# Binding a charged helix and loop on a Flavobacterium monooxygenase

This site on the antibiotic biosynthesis monooxygenase from Flavobacterium mixes charged and hydrophobic surface. A helix presents lysines and an arginine beside an exposed phenylalanine, then runs into a loop bearing glutamates. A binder has to cover the nonpolar groups while compensating the charged ones for the water they lose.

The target sequence is: MNVNLTAIIKSHPGKEDALKQILFELVKGSRTEEACLQYDLHQVADEPNIFIFHEIWRSAAELEAHGQTPHIVKFIKDSETILLEPVKVYITNKIA

The starting binder is an antibody Fv: VH: QVQLQQWGAGLLKPSETLSLTCGVYGESIEHKGWSWVRQPPGKRLEWIGEILGGEYRDYHPSLKSRVTISLDMSKNQFSLNLTSVTAADTAVYFCARVSEEQKGALDPWGQGTLVTVSS VL: DIQMTQSPSFVSASVGDRVTITCRASQGVGTAVAWYQQKPGKAPKLVIYAASRLQSGVPSRFSGSGSGTEFTLTISSLQPEDFATYYCQHYGGTHSFGQGTKLEIK

Here is the predicted structure of the unmutated complex.
Amino acid sequence: MNVNLTAIIKSHPGKEDALKQILFELVKGSRTEEACLQYDLHQVADEPNIFIFHEIWRSAAELEAHGQTPHIVKFIKDSETILLEPVKVYITNKIA
Amino acid sequence: QVQLQQWGAGLLKPSETLSLTCGVYGESIEHKGWSWVRQPPGKRLEWIGEILGGEYRDYHPSLKSRVTISLDMSKNQFSLNLTSVTAADTAVYFCARVSEEQKGALDPWGQGTLVTVSS
Amino acid sequence: DIQMTQSPSFVSASVGDRVTITCRASQGVGTAVAWYQQKPGKAPKLVIYAASRLQSGVPSRFSGSGSGTEFTLTISSLQPEDFATYYCQHYGGTHSFGQGTKLEIK
């Protein structure tokens, strides 16, 4: 069963350009994973420090493995002083 | 189907700037990844770099100081500039799409442009 | 930098033969490996991506396998149109290509 996920990532004000570069690297790495079926990055139009991922993963087990990848480990390290709050992750079901 | 068509000057003198353009047909270049690769005569393929989402640029470390990859959204084209060329830059140059469906592999490719740098 | 080393550099084989080409990464790359076929004067053509996934339109006699540091491309029954040079590529992080394997038909 595919896993649908939305993540919300916020930088401190003035750090949005730095976060954007870190997130582009994360996109590049994550999209190489076979189990990554979708990995779309959006920036909130009127709040540029807020970024949203829309993700689809082939299985829950493979999503868990994704969390252990070098590109996730690097994201955590590079973003640790830039994020305003912890990443907010929602596992969702499509209802329409 | 997505097709890539490339053009630019094929004969350069040392110290000139190599400039190639790749037109993208059948999809928008916006929000996607686009790459340049070269192949010196009789040698292996060499990745030059890529641009992702029009803003993120990643270049091979050995070329980074001389390379710029850019998008032109109004023409649906992307380009390669390589400054201060020498004979070592003689190669066939290819543009290619970084495919999400193929997990970051390159597909499709342009037909290639031979660039010769005279001595 | 991740280096991709192909072997053999050259294969001479007959129609109907099974051919295997190996690519080794200098460090673990997961499954972020592609294989390309290139004929003289032409652009490379994607054959295999994600180490083992067959590209649409590529004959089923082509297959790929591997994970981590060792990868193979196999042609189960060689055909005359398979004469080409084959390249592996790592495409996660810093991109790099193997040196190529030229496949000639006896």

All structures and binding effects here are computed rather than measured, and may be mistaken. Numbering is sequential along each chain, not by an antibody scheme, and binder residues are marked heavy or light. Each variant is built on the best design so far, called the parent sequence.

In the starting model, heavy CDR2 lies against the helix. Heavy Leu52, Glu55 and Tyr56 surround target Phe24, while heavy Glu50 and Asp58 pair with target Lys28. Heavy CDR3 and the light chain meet the end of the helix and the loop beyond it.

## Target Arg31, Thr32 and Glu34

The first variant is heavy p.Glu100Leu + light p.Ala32Asn. Heavy Glu100 forms a salt bridge with target Arg31 but sits near the like charge of target Asp40, and light Ala32 grazes target Thr32. The pair is predicted to impair binding severely. No reliable pose emerges, so contacts cannot show which substitution is responsible. The starting design remains the parent.

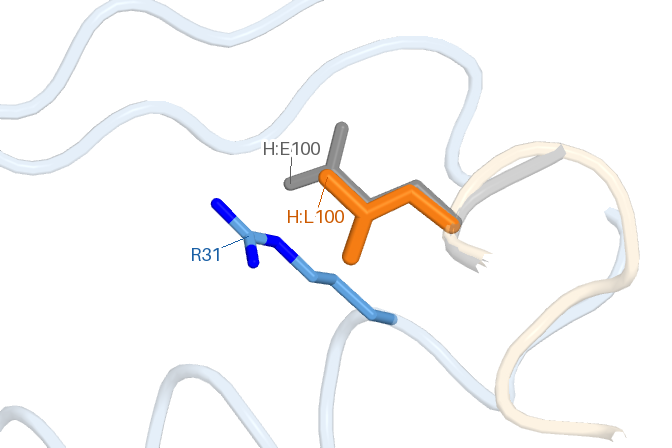
Heavy p.Glu100Leu is laid onto the earlier pose beside target Arg31, with the old side chain gray, the new one orange and the target blue. The close-ups each come from a single predicted structure, whose polar contacts are dashed; the text counts only contacts that most of the models share.

Heavy p.Gly33Ser + heavy p.Glu100Leu + light p.Arg53Tyr replaces the salt-bridge partners of target Arg31 (heavy Glu100) and target Glu34 (light Arg53). Heavy Gly33 has no lasting contact. The modelled binder is likely tighter than the parent sequence, and all three substitutions carry forward.

Heavy Leu100 rests against target Arg31, and light Tyr53 lies on target Glu34, hydrogen bonding to it and to target Arg58. Heavy Ser33 makes no stable contact. Leucine may relieve repulsion from target Asp40, and a tyrosine hydroxyl can serve both acidic and basic partners, but neither effect is isolated. The leucine is evidently acceptable in this company.

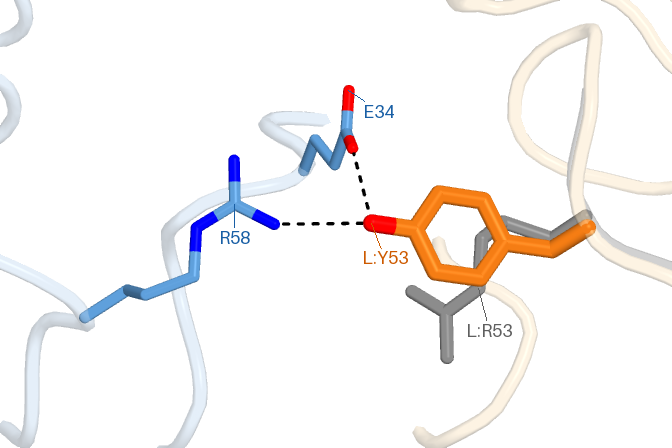
Light p.Arg53Tyr is shown with target Glu34 and Arg58.

## The helix face around target Phe24

In heavy p.Leu52Pro + heavy p.Gly53Pro + heavy p.Leu100Ser, the outgoing Leu52 covers target Phe24 and Val27, Gly53 brushes target Phe24, and Leu100 meets target Arg31. In the prediction, these changes seem to hurt binding badly, and they are dropped. The binder has no dependable placement. Adjacent prolines may distort heavy CDR2, while serine offers little nonpolar surface.

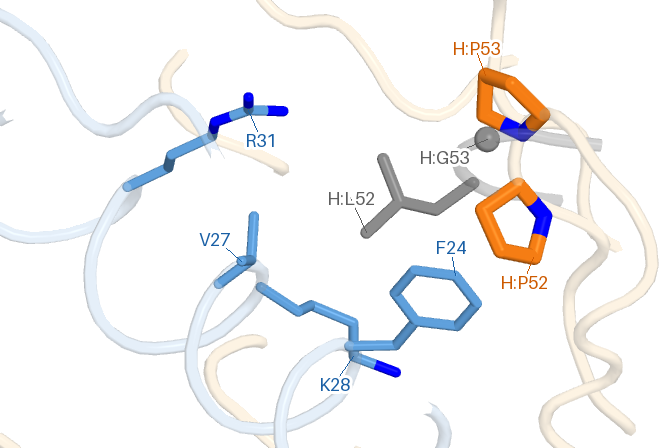
Heavy p.Leu52Pro + heavy p.Gly53Pro is shown with target Phe24, Val27, Lys28 and Arg31.

Heavy p.Leu52Val + light p.His95Trp alters the same leucine over target Phe24 and Val27, plus a histidine at the fringe of target Lys28. As modelled, this probably impairs binding, so the parent stands. Heavy Val52 scarcely reaches target Phe24, heavy Glu55 stops packing against target Lys20, and light Trp95 remains marginal. Valine may be too short for this patch, although the tryptophan could contribute.

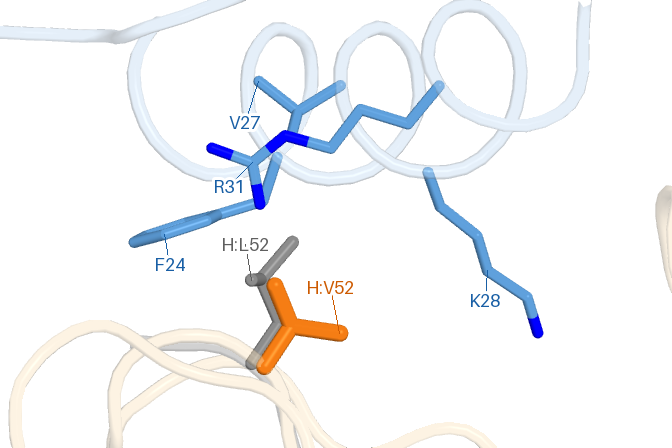
Heavy p.Leu52Val appears with target Phe24, Val27, Lys28 and Arg31.

Heavy p.Leu52Trp + heavy p.Asp58Ser + light p.Gly92Tyr changes the leucine on target Phe24, an aspartate paired with target Lys28 and a glycine skimming target Thr32. The binder is predicted to be far looser than the parent sequence and is set aside. With no trustworthy pose, crowding by the larger rings and loss of the salt bridge are only plausible explanations.

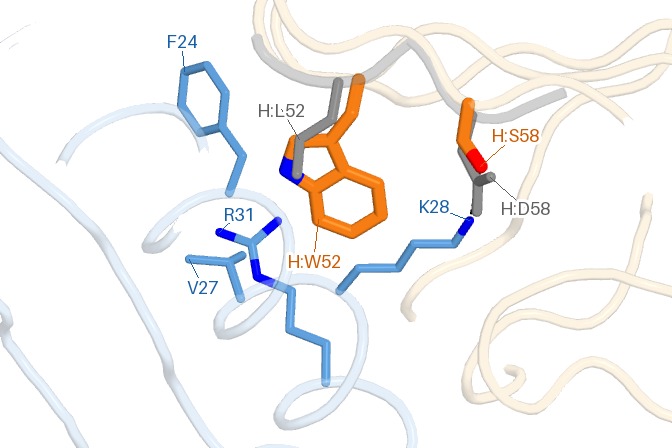
Heavy p.Leu52Trp + heavy p.Asp58Ser is drawn with target Phe24, Val27, Lys28 and Arg31.

## Target Thr32 and the interface rim

Heavy p.Asp107Glu + light p.Ala32Asn involves an aspartate without a stable target contact and the alanine that grazes target Thr32. The pair seems not to matter for predicted binding and is not retained. Heavy Glu107 also lacks a partner, and light Asn32 only brushes the threonine. Light Tyr53 loses its hydrogen bond to target Arg58 at no apparent net cost.

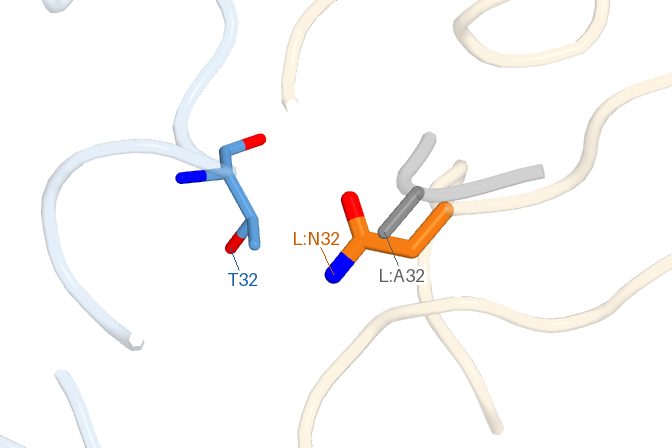
Light p.Ala32Asn is shown beside target Thr32.

Before light p.Thr31Ser + light p.Tyr91Ala + light p.Gly92Tyr, light Thr31 hydrogen bonds to target Glu34, light Tyr91 lies against target Thr32, and light Gly92 just reaches that threonine. The combination probably impairs binding, according to the model, and the parent is kept.

Light Ser31 and Ala91 make only glancing contact, and light Tyr53 loses its packing on target Glu34 and its bond to target Arg58. There are gains: light Tyr92 meets target Thr32 and hydrogen bonds to target His71, and heavy Lys103 adds bonds to the target backbone. These apparently do not repay the losses.

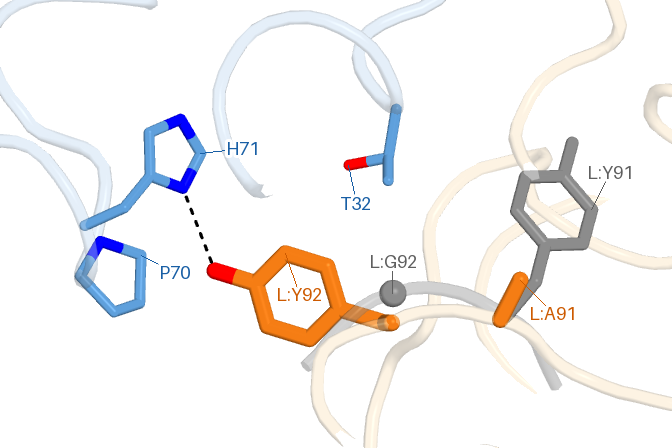
Light p.Gly92Tyr + light p.Tyr91Ala is shown with target Thr32, Pro70 and His71.

Heavy p.Gln102His + light p.Gly30Ser changes residues in heavy CDR3 and light CDR1 that have no persistent contact with the target. The computed binder is likely tighter than the parent sequence and takes its place. Neither new residue engages the target steadily, so contacts do not explain the gain. An effect on loop conformation is possible.

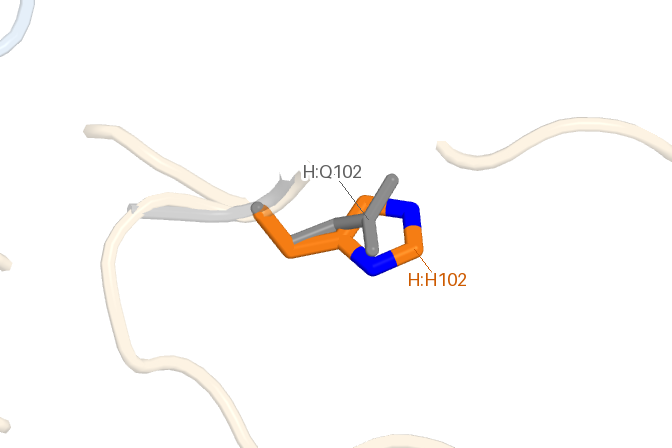
Heavy p.Gln102His is shown with no target residue near enough to draw.

## Along the helix from target Phe24 to Thr32

Heavy p.Leu52Ala + light p.Tyr91Thr shortens the leucine over target Phe24 and Val27 and the tyrosine against target Thr32. This seems to hurt predicted binding greatly and is not adopted. Heavy Ala52 has no stable contact, and light Thr91 hardly reaches target Thr32. Heavy Glu50 also loses its salt bridge to target Lys28, and heavy Glu55 comes off target Phe24. The larger side chains may help seat their neighbours.

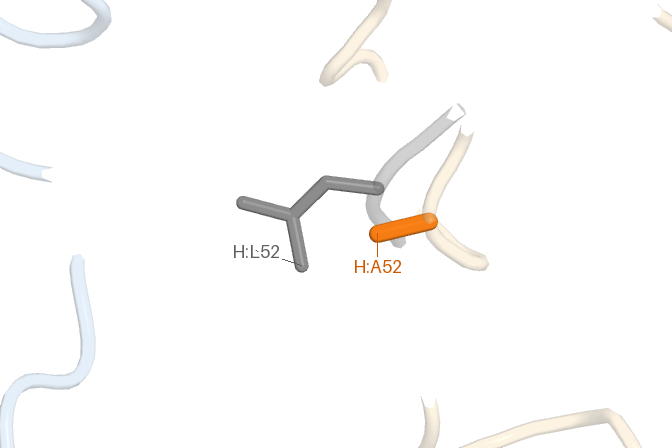
Heavy p.Leu52Ala is shown with the old binder laid onto the new pose and no target residue near enough to draw.

Heavy p.Leu52Trp + light p.Gly92Ala enlarges both the residue covering target Phe24 and Val27 and the glycine skimming target Thr32. It is expected to impair binding sharply, leaving the parent unchanged. Heavy Trp52 settles on target Lys28 instead, where heavy Glu50 loses its packing. Light Ala92 finds no partner, and light Thr31 loses its bond to target Glu34. The indole probably does not fit the space that leucine fills.

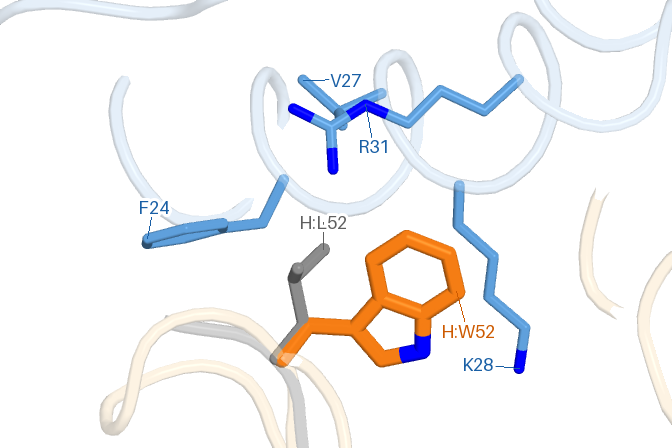
Heavy p.Leu52Trp is drawn with target Phe24, Val27, Lys28 and Arg31.

Light p.Ala32Gln + light p.Gly92Tyr + light p.His95Phe replaces residues in marginal contact, the first two with target Thr32 and the third with target Lys28. The modelled binder is likely looser than the parent sequence, which stays. Light Gln32 hydrogen bonds to target Thr32, light Tyr92 reaches target Pro70, and light Phe95 remains peripheral. However, the bonds from light Thr31 to target Glu34 and from light Tyr53 to target Arg58 disappear, suggesting that the added bulk shifts the light chain.

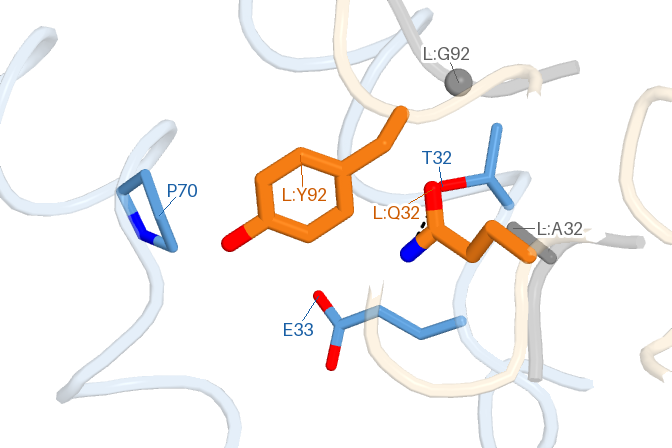
Light p.Ala32Gln + light p.Gly92Tyr appears with target Thr32, Glu33 and Pro70.

Heavy p.Leu52Trp + heavy p.Tyr56Leu changes residues that share target Phe24, with the leucine also on target Val27 and the tyrosine on target Glu25. The exchange seems very harmful to predicted binding and is discarded. No convincing pose is available, but the aromatic and aliphatic side chains do not appear interchangeable here.

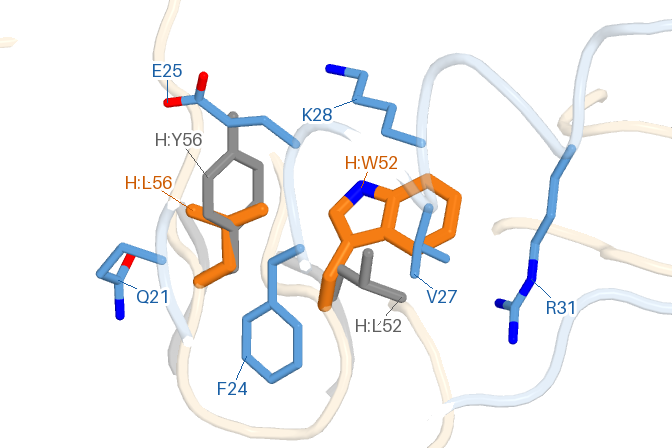
Heavy p.Leu52Trp + heavy p.Tyr56Leu is shown with target residues including Phe24, Glu25, Val27 and Lys28.

## The helix end and the adjoining loop and strand

Heavy p.Val98Ile + light p.Ala32Asn alters a valine with no consistent target contact and the alanine at the edge of target Thr32. By the prediction, it probably improves binding, and it becomes the parent sequence.

Light Asn32 now hydrogen bonds to target Thr32. Heavy Ile98 has no stable contact itself, but heavy Leu100 extends its packing to target Cys36 and Gln38, perhaps because isoleucine adjusts heavy CDR3. The same asparagine appears in earlier variants with a large predicted loss and with no change, so any benefit seems to depend on its context.

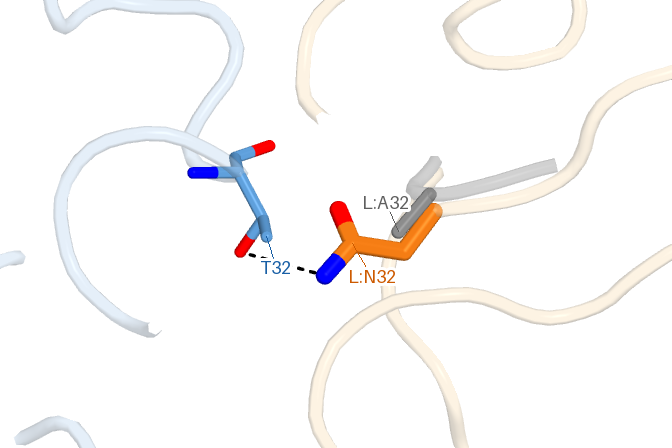
Light p.Ala32Asn is drawn next to target Thr32.

Heavy p.Leu100Arg + light p.Ser30Gly replaces the leucine spanning target Arg31, Cys36 and Gln38, and reverts a serine without a target partner. The computed binder is likely much looser than the parent sequence and is not kept. Heavy Arg100 forms a salt bridge with target Asp40 but lies against the positive target Arg31. Light-chain bonds from Thr31 to target Glu34 and from Tyr53 to target Arg58 also go. Repulsion may outweigh the new bridge, though the reversion could add to the loss.

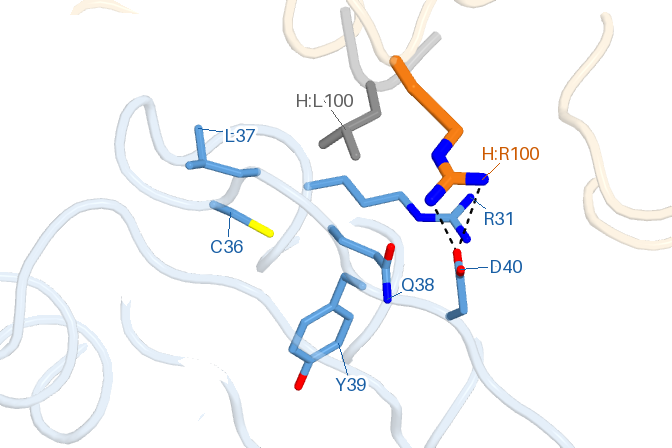
Heavy p.Leu100Arg is shown with target residues including Arg31, Cys36, Gln38 and Asp40.

In heavy p.Lys103Pro + light p.Tyr91Asp, the outgoing lysine lies across target Thr32 and Glu34 and bonds to the backbone of target Cys36, while the tyrosine covers target Thr32. The pair seems to hurt modelled binding severely, and the parent holds. The pose is uncertain. Proline cannot donate the lysine's hydrogen bond, and aspartate would bring negative charge near an acidic loop, so either could be responsible.

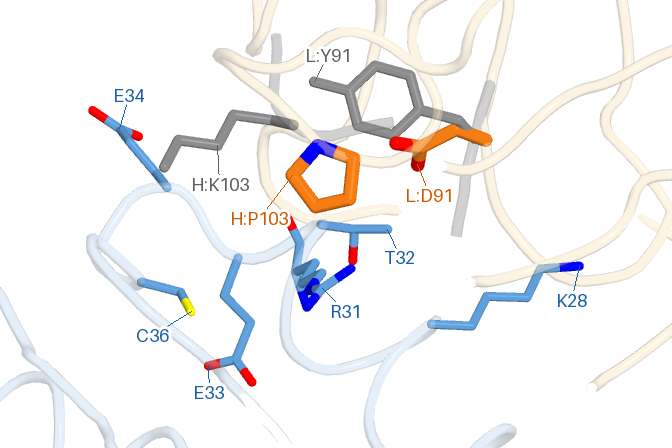
Heavy p.Lys103Pro + light p.Tyr91Asp is laid onto the earlier pose, with target residues including Thr32, Glu33, Glu34 and Cys36.

## Target Lys28 and its neighbours

Heavy p.Glu50Asp + heavy p.Leu100Lys shortens an acid paired with target Lys28 and replaces the leucine on target Arg31, Cys36 and Gln38. It is predicted to impair binding greatly and is left behind. No pose is secure enough to interpret. Aspartate may fall short of target Lys28, and the new lysine may be repelled by target Arg31.

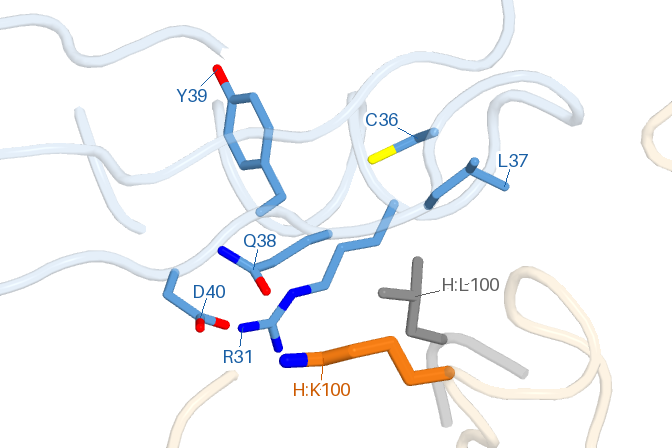
Heavy p.Leu100Lys is laid onto the earlier pose, with target residues including Arg31, Cys36, Gln38 and Asp40.

Heavy p.Tyr56Asn + heavy p.Asp58Tyr changes the ring lying on target Phe24 and Glu25 and the aspartate bridging to target Lys28. The binder is expected to be far looser than the parent sequence, which is retained. The model cannot place it reliably. Giving up aromatic packing together with a charge pair is a reasonable, unconfirmed cause.

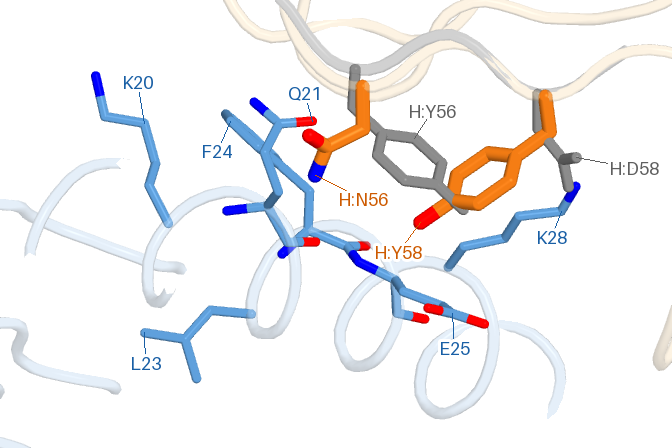
Heavy p.Tyr56Asn + heavy p.Asp58Tyr is laid onto the earlier pose, with target residues including Lys20, Phe24, Glu25 and Lys28.

## The whole interface

The best design carries heavy p.Gly33Ser + p.Val98Ile + p.Glu100Leu + p.Gln102His and light p.Gly30Ser + p.Ala32Asn + p.Arg53Tyr. Its predicted binding is far better than that of the start, and its interface is modelled with confidence.

Its sequence is: VH: QVQLQQWGAGLLKPSETLSLTCGVYGESIEHKSWSWVRQPPGKRLEWIGEILGGEYRDYHPSLKSRVTISLDMSKNQFSLNLTSVTAADTAVYFCARISLEHKGALDPWGQGTLVTVSS VL: DIQMTQSPSFVSASVGDRVTITCRASQGVSTNVAWYQQKPGKAPKLVIYAASYLQSGVPSRFSGSGSGTEFTLTISSLQPEDFATYYCQHYGGTHSFGQGTKLEIK

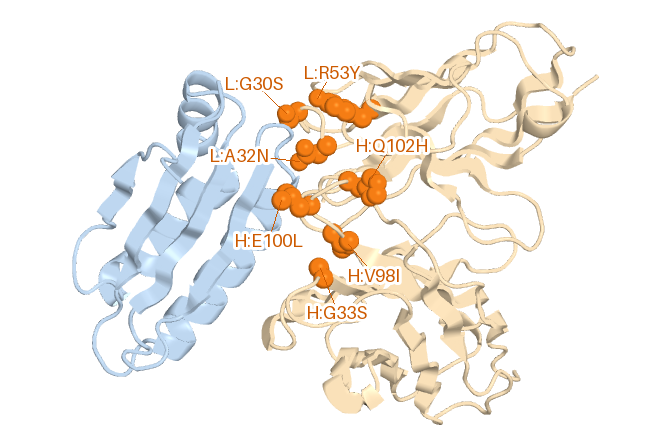
The whole complex shows the target in pale blue and the binder in pale orange, with side chains that differ from the start as orange spheres.

Because every variant combines substitutions, preferences at single positions are inferences. Along the helix, the predictions favor keeping heavy Leu52 on target Phe24 and Val27, with the aromatic heavy Tyr56 alongside. Every variant with alanine, valine, proline or tryptophan in place of that leucine fares worse. They also favor acids facing the target lysines: heavy Glu50 and Asp58 at target Lys28, which the backbone of light Gly93 also bonds, and heavy Glu55 at target Lys20.

Near target Arg31 and Asp40, where either charge meets a like charge, the favored residue is the neutral heavy Leu100. Around target Thr32 and the loop, the predictions favor the ring of light Tyr91, the long reach of heavy Lys103, and hydrogen bonds from light Thr31, Asn32 and Tyr53. They argue against prolines in the contacting heavy loops, against enlarging light Gly92, and against gaining peripheral contacts at the expense of those already on the helix and loop.